# Side-chain changes in a minibinder against a fungal HIT domain

A lone proline, set in a loop next to a group of phenylalanine-bearing strands and an acidic helix, was the most distinctive residue of the site studied here. The target was a HIT domain-containing protein from Agaricomycetidae, possibly represented by only one domain, and the binder was a 77-residue minibinder. All structures and outcomes were computed by modelling, and none was measured in an assay.

Target sequence: MSNLTILRTYAQKSPETLPASILFKRSAKNITIFDGYPKSIFHFLILPRIQEPLTADTLRNLPSLLKGDKERAKAVIDAISEDAEAVKKEIQEEMVERYGFKWDIWTGFHGAPSMEHLHLHVISADLCSERMKNKKHYNSFHPKLGFFLHLDDVLSWFGQESEAEEL

Starting binder: MYDEIFRQMLENTGDLTLFLYDLTRMIMTLRNEGNAKASQDLKRRLKENPGATPEEILQIVREVFKDHGIPLAPEFQ

A model of the two together, with the target as the first chain:
């Protein structure tokens, strides 16, 4: 199985067939998995499930999604955002319980992702990691340095574009 | 599934971030897979041992698994 397409494979499967060591949470529209290449103590990916009318091509990445039907694209991002809030709350509870402290949690899409299938990173900014000490890796997640499209920014695109079209 | 997570924890004792990532995975998998009491016990013992090294944390995990009847492969005993 290709490392570049493994996320698409997960998103195509019925969630109940995924190992519990990979699948953290599921919802009607998404799965949340443990990141296979973690950069921090808490690092998850939220993937939209491939379900009709959505296809692997439509969900390949953010540009492919946005090129299609705008209402459908917004529904996909809204569903991801809903799951991201639930995952963030759970991570924050674990942070306080285990460490007595809350690191910031970054949520977003890489602008130039290395893996196929749209996936939102949910990652704690614990910054002391060996992998995060690599400036290239840190910069890839930084809101302004690493071409990391913060979820709130992506959500705002639909409001502005939709209003302009209606006007 | 626990054996896979334990193996990765064992392999990553020299990288604290990866080790703690795998510890998180163990805690959350235990909770999600019907071993919530073991998950809570693990977190309690970690709180009681705040200076525990990765090797000491692995021993705590073994003891929790034993005390809660959760199998772990013989090579990890």
């Amino acid at each position: 199985m290709s490392n570049l397409t493994i996320l698409r494979t997960y998103a195509q499967k019925s969630p109940e067939t995924l190992p519990a060591s990979i699948l953290f949470k599921r919802s009607a529209k998404n799965i949340t998995i443990f990141d296979g290449y973690p950069k921090s103590i808490f690092h998850f990916l939220i993937l939209p499930r491939i379900q009709e009318p959505l296809t692997a091509d439509t969900l390949r990445n953010l540009p492919s999604l946005l090129k299609g039907d705008k209402e459908r694209a917004k529904a996909v991002i809204d569903a991801i955002s809903e799951d991201a809030e639930a995952v963030k709350k759970e991570i924050q509870e674990e942070m306080v319980e285990r460490y007595g402290f809350k690191w910031d949690i970054w949520t977003g899409f890489h602008g130039a992702p290395s893996m196929e299938h749209l996936h939102l990173h949910v990652i704690s900014a614990d910054l002391c990691s060996e992998r995060m000490k690599n400036k290239k890796h840190y910069n890839s997640f930084h809101p302004k340095l690493g071409f990391f499209l913060h979820l709130d920014d992506v959500l705002s695109w639909f409001g502005q574009e939709s209003e302009a079209e209606e006007l | 599934m626990y054996d896979e997570i334990f193996r990765q924890m064992l392999e990553n004792t020299g990288d604290l971030t990866l080790f703690l990532y795998d510890l998180t995975r163990m805690i959350m998998t235990l909770r999600n897979e019907g071993n919530a009491k073991a998950s809570q016990d693990l977190k309690r013992r970690l709180k009681e041992n705040p200076g525990a090294t990765p090797e000491e944390i692995l021993q705590i995990v073994r003891e929790v698994f034993k005390d809660h009847g959760i199998p772990l492969a013989p090579e990890f005993q």

The binder's second helix ran from the target loop holding that proline, P38, across the strand residues F24, F34 and F42 to the loop at A20 and S21. Arginine and lysine side chains from its second and third helices met target E90, E94 and E97. Each variant was made from, and compared with, the best design so far, called the baseline. All changes were in the binder.

## Y21M

The bottom line on Y21M was far poorer predicted binding. Binder Y21, in helix 2, had rested against target F34, P38, I41 and H43 and hydrogen-bonded to the backbone of D35. Methionine has neither a ring nor a hydroxyl, and the variant could not be placed reliably on the target. The starting design remained the baseline.

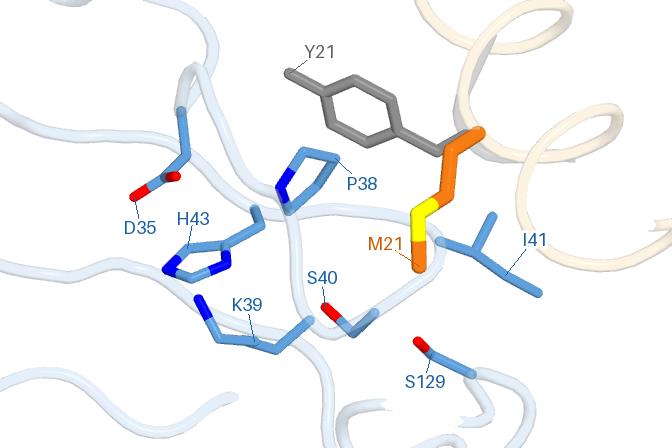
Y21M near target D35, P38, I41 and H43, with the old side chain in gray, the new one in orange and target residues in blue. In every panel, a dashed line is a polar contact in that particular model; some don't hold up in repeat predictions, and the text doesn't count them.

## L20M+Y21I+R31E

With L20M+Y21I+R31E, predicted binding fell steeply. No dependable pose emerged, and the set was dropped. In helix 2, binder L20 had touched target I41, Y21 had lain against the P38 loop, and R31 had formed a salt bridge with target E90. A glutamate at 31 could repel E90, but the three effects could not be separated.

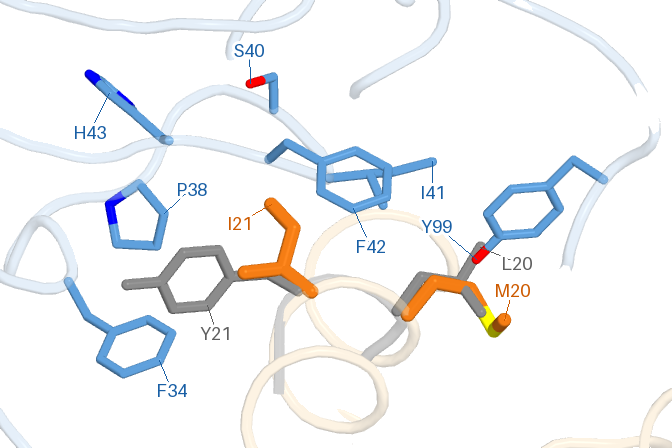
Y21I and L20M laid onto the earlier design's pose, near target F34, P38, I41 and H43.

## R25V

With R25V, modelled binding came out much weaker than for the baseline. Binder R25, in helix 2, had lain against target F34 and hydrogen-bonded to the backbone of target S21. Valine is short and cannot donate such a bond, which may explain why the binder adopted a different pose, with V25 only grazing target F147. The change was discarded.

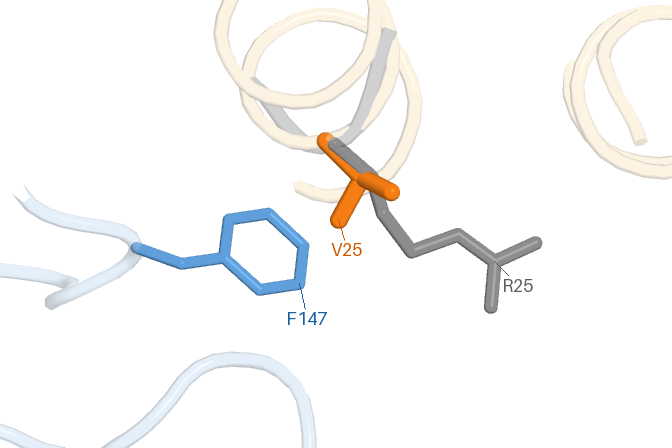
R25V near target F147, with the old binder laid onto the new pose.

## T29V

The predicted outcome of T29V for engagement of the target was an improvement. Binder T29, in helix 2, had touched target A20; valine kept that contact and also reached F34. Replacing a hydroxyl with a methyl group preserves the branched shape and plausibly suited these nonpolar neighbours better. This variant became the baseline.

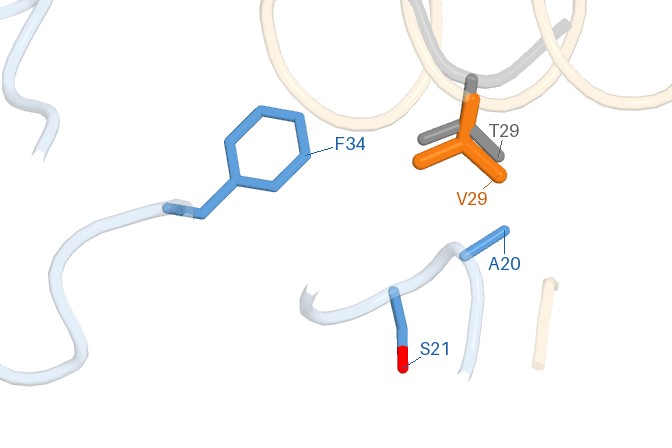
T29V beside target A20, S21 and F34.

## Y21R

The Y21R variant was expected to bind far less tightly than the baseline. Arginine retained the tyrosine's hydrogen bond to the target D35 backbone and its contacts with P38 and I41, but lost H43. Elsewhere, binder K47 gained a bond to the backbone of target E97. Keeping the D35 bond was evidently not enough, and Y21 stayed.

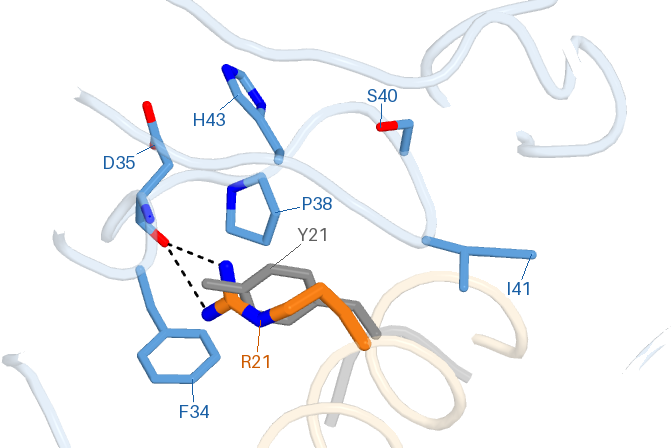
Y21R among target D35, P38, I41 and H43.

## Q40R

Q40R, compared with the baseline, produced equivalent predicted binding. Binder Q40, in helix 3, had only brushed target E97, and arginine made no lasting contact despite its complementary charge. Binder E4 gained a hydrogen bond to target S21 and binder M28 a contact with target E94, without net benefit. The change was not kept.

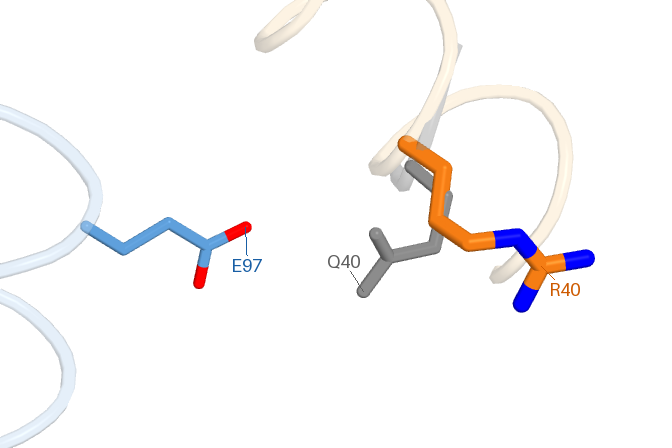
Q40R near target E97.

## L16I

L16I left predicted binding essentially unaffected. Neither leucine nor isoleucine at this helix 2 position held a steady contact with the target, so exchanging the isomers probably had little to act on. The baseline kept L16.

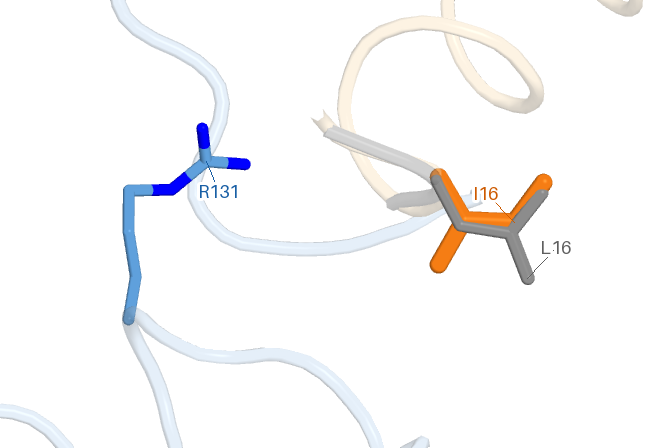
L16I with target R131 nearby.

## K37A

With K37A, computed binding stayed put. Binder position 37, in helix 3, did not engage the target consistently as either lysine or alanine. Binder T24 stopped packing against target R98, at no evident cost. The baseline was unchanged.

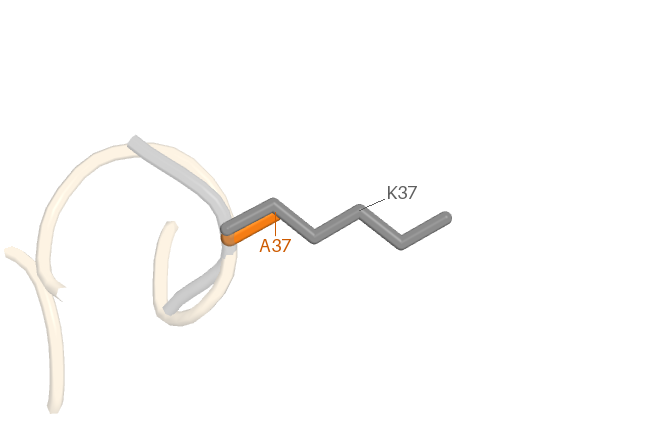
K37A, with no target residue close enough to be drawn.

## Y21Q

With Y21Q, predicted binding came out far weaker than for the baseline. Glutamine still touched target P38 and hydrogen-bonded to the H43 backbone, but gave up the tyrosine's D35 bond and its packing on I41 and H43. Binder V29 also lost target F34. New contacts from binder M28 to target E94 and binder K47 to target E97 did not compensate, and the variant was set aside.

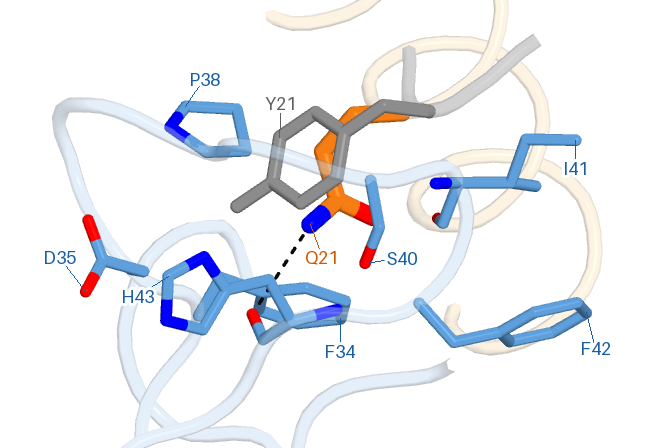
Y21Q among target D35, P38, I41 and H43.

## L18Y+I27T+R31H

The modelled outcome of L18Y+I27T+R31H was a large loss. At binder position 18, tyrosine kept the leucine's contact with target P38 and added packing and a hydrogen bond with R131. Farther along helix 2, however, T27 merely skimmed target E94 where I27 had lain against R98, and H31 lost the salt bridge to target E90. Binder T24 also ceased packing on R98. Weaker attachment to the target helix may have outweighed the new contacts, though no change was isolated. None was retained.

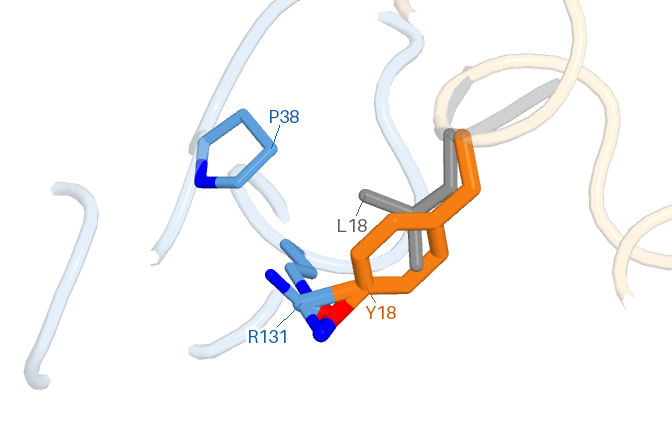
L18Y beside target P38 and R131.

## R25K+M28F+K37A

The R25K+M28F+K37A variant was predicted to bind more tightly than the baseline, and replaced it. Binder K25 preserved the arginine's backbone bond to target S21 and its packing on S21 and F34. Binder M28, in helix 2, had touched target F24, F34 and F44; phenylalanine kept these and added F42 and E94. A37 remained out of contact, and binder T24 again lost its packing on target R98.

An aromatic ring nestled among target phenylalanines offered a plausible explanation, and K37A alone had been neutral. Even so, M28F and R25K were never tested singly, so the gain belonged to the combination.

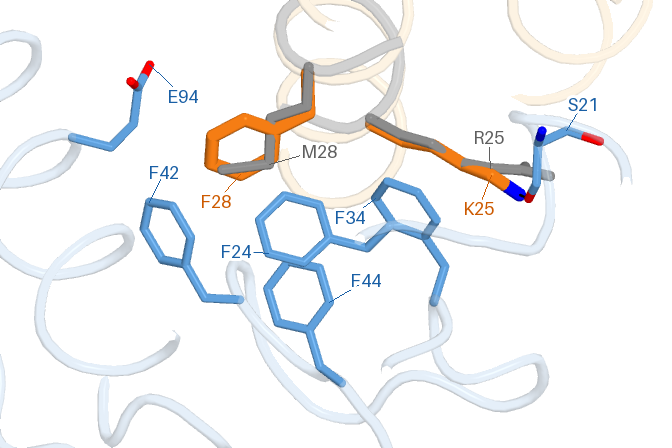
M28F and R25K against target S21, F24, F34, F42, F44 and E94.

## I27L+E33W+Q40F

I27L+E33W+Q40F produced much looser predicted binding than the baseline. Binder I27 had rested on target R98, binder E33 on target A20, and binder Q40 had lain at the fringe of target E97. The bulky new aromatics may have been hard to accommodate, but without a trustworthy pose no cause could be assigned. The set was rejected.

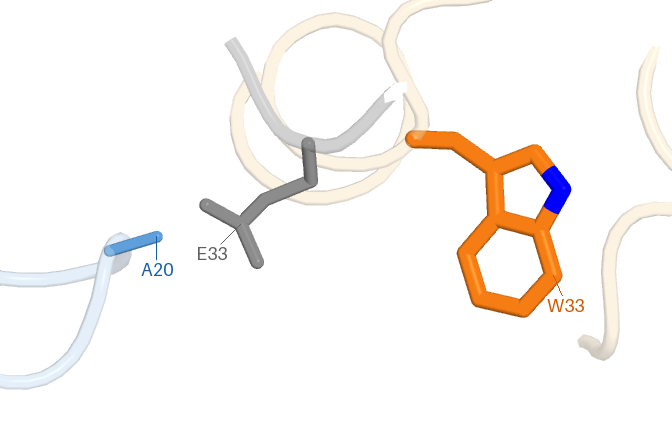
E33W near target A20, with the variant laid onto the earlier design's pose.

## Y21N

The bottom line on Y21N was that predicted binding was about the same. Asparagine lost the tyrosine's contacts with target D35 and H43, but still touched P38 and I41 and hydrogen-bonded to the backbones of S40 and I41. Binder T24 gained a bond to the target I41 backbone, while binder K25 lost its hold on target S21. The short amide apparently offered another way to grip this loop. Without a gain, the baseline kept Y21.

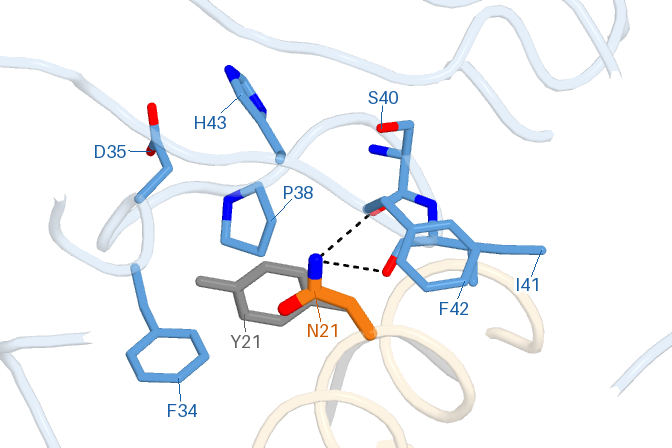
Y21N among target P38, S40, I41 and H43.

## Y21Q on the baseline containing F28

When Y21Q was tried on this baseline, computed binding again dropped sharply. Of the tyrosine's contacts with target D35, P38, I41 and H43, glutamine retained only P38. One methylene longer than asparagine, it may have placed its amide poorly for the S40 and I41 backbone. It was not adopted.

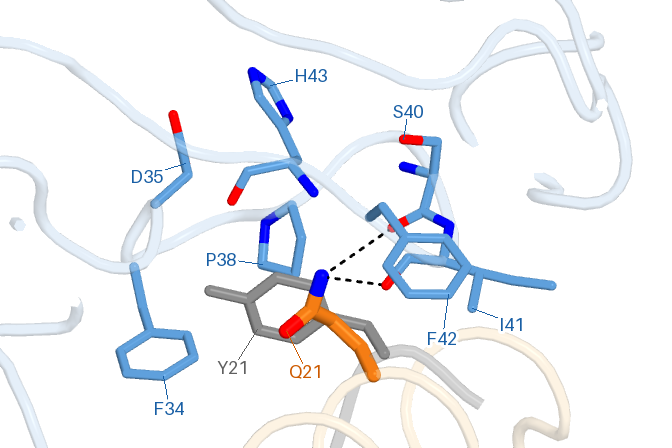
Y21Q beside target D35, P38, S40, I41 and H43.

## V29L+N32F+E33M

With V29L+N32F+E33M, modelled binding came out far below the baseline. At this end of binder helix 2, L29 kept target A20 but lost F34, F32 forfeited the asparagine's hydrogen bond to the target F24 backbone, and M33 scarcely reached A20, where glutamate had packed. Binder F28 also lost target F42 and F44, and binder K25 its packing on target S21, although binder Y21 gained target F34. The larger nonpolar residues may together have unseated the helix. All were dropped.

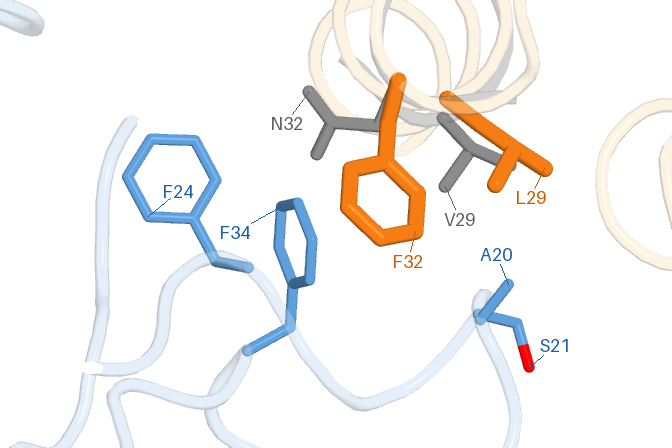
V29L and N32F near target A20, S21, F24 and F34.

## M1S+Y21K+K25M

The predicted outcome of M1S+Y21K+K25M was a heavy loss. Serine at the binder's N-terminus gave up the contact with target A20. Binder K21 touched target P38 and I41 but not D35 or H43, and binder M25 kept target F34 while losing S21, including the backbone bond. Binder K43 also slipped off target R98. Changes at 21 and 25 had each been costly alone, so either or both could have contributed. The baseline stood.

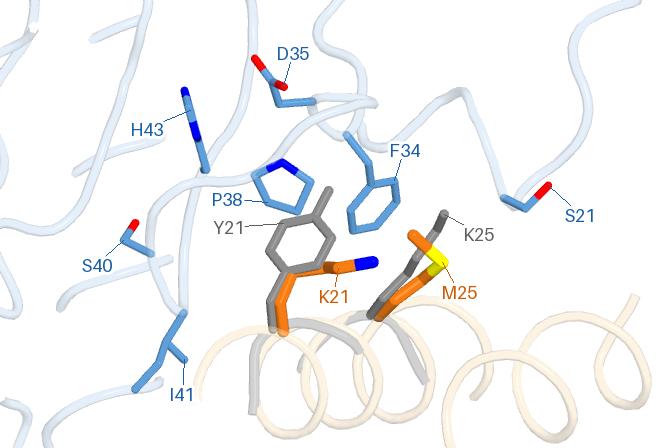
Y21K and K25M near target S21, F34, D35, P38, I41 and H43.

## M1V

The M1V variant was expected to bind about as well as the baseline. Valine kept the methionine's contact with target A20 and added S21. A light touch from a terminal loop probably contributed little, and M1 was retained.

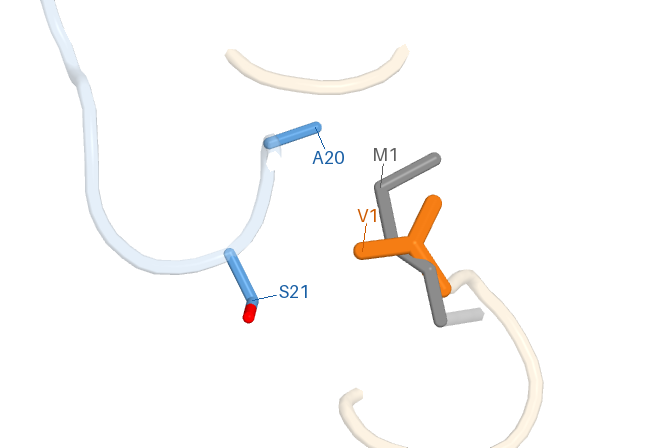
M1V beside target A20 and S21.

## L20N+K25R+K43R

L20N+K25R+K43R produced predicted binding equivalent to the baseline. Binder N20 touched target I41 as leucine had, and binder R25 kept the target S21 backbone bond and F34 contact, though not the packing on S21. In binder helix 3, R43 retained the lysine's salt bridge with target E94 and its packing on E97, but lost the E97 salt bridge and the R98 contact. Preserving both positive charges may have made the set tolerable. It was not carried forward.

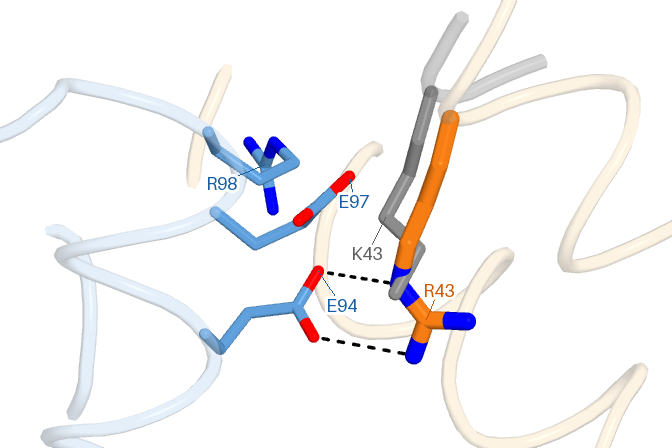
K43R facing target E94, E97 and R98.

## The final design and what the predictions favored

The best design carried R25K+M28F+T29V+K37A. It was predicted to bind far better than the starting design, with a confidently modelled interface.

Final binder: MYDEIFRQMLENTGDLTLFLYDLTKMIFVLRNEGNAAASQDLKRRLKENPGATPEEILQIVREVFKDHGIPLAPEFQ

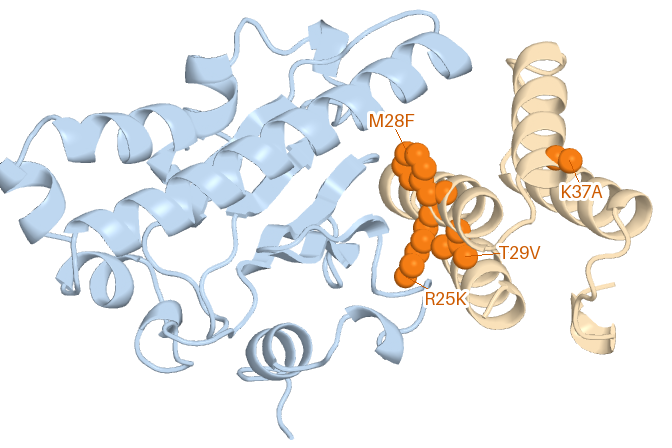
The final complex, with the target in pale blue, the binder in pale orange and side chains differing from the start as orange spheres.

The predictions favored a nonpolar centre on binder helix 2, with phenylalanine at 28 against the target's aromatic strands and a compact valine at 29 spanning target A20 and F34. Beside it, they favored lysine or arginine at binder position 25, both able to reach the target S21 backbone.

Binder position 21 was highly selective. Tyrosine, or asparagine in the one background tested, sufficed at the target P38 loop, each combining packing with backbone hydrogen bonding. Methionine, arginine and glutamine each caused large predicted losses, as did sets containing isoleucine or lysine. Since arginine also packed and hydrogen-bonded there, precise fit probably mattered beyond the type of contact.

Around this centre, the best models kept binder R31 and a positive residue at 43 facing the target's acidic helix, binder I27 against target R98, and binder N32 bonded to the target F24 backbone, although these preferences rested on combined changes. Single substitutions at binder positions 1, 16, 37 and 40 made little difference. The predictions weighed against valine at 25, against sets that broke the salt bridge to target E90, and against sets that placed bulky nonpolar residues at binder positions 32 or 33.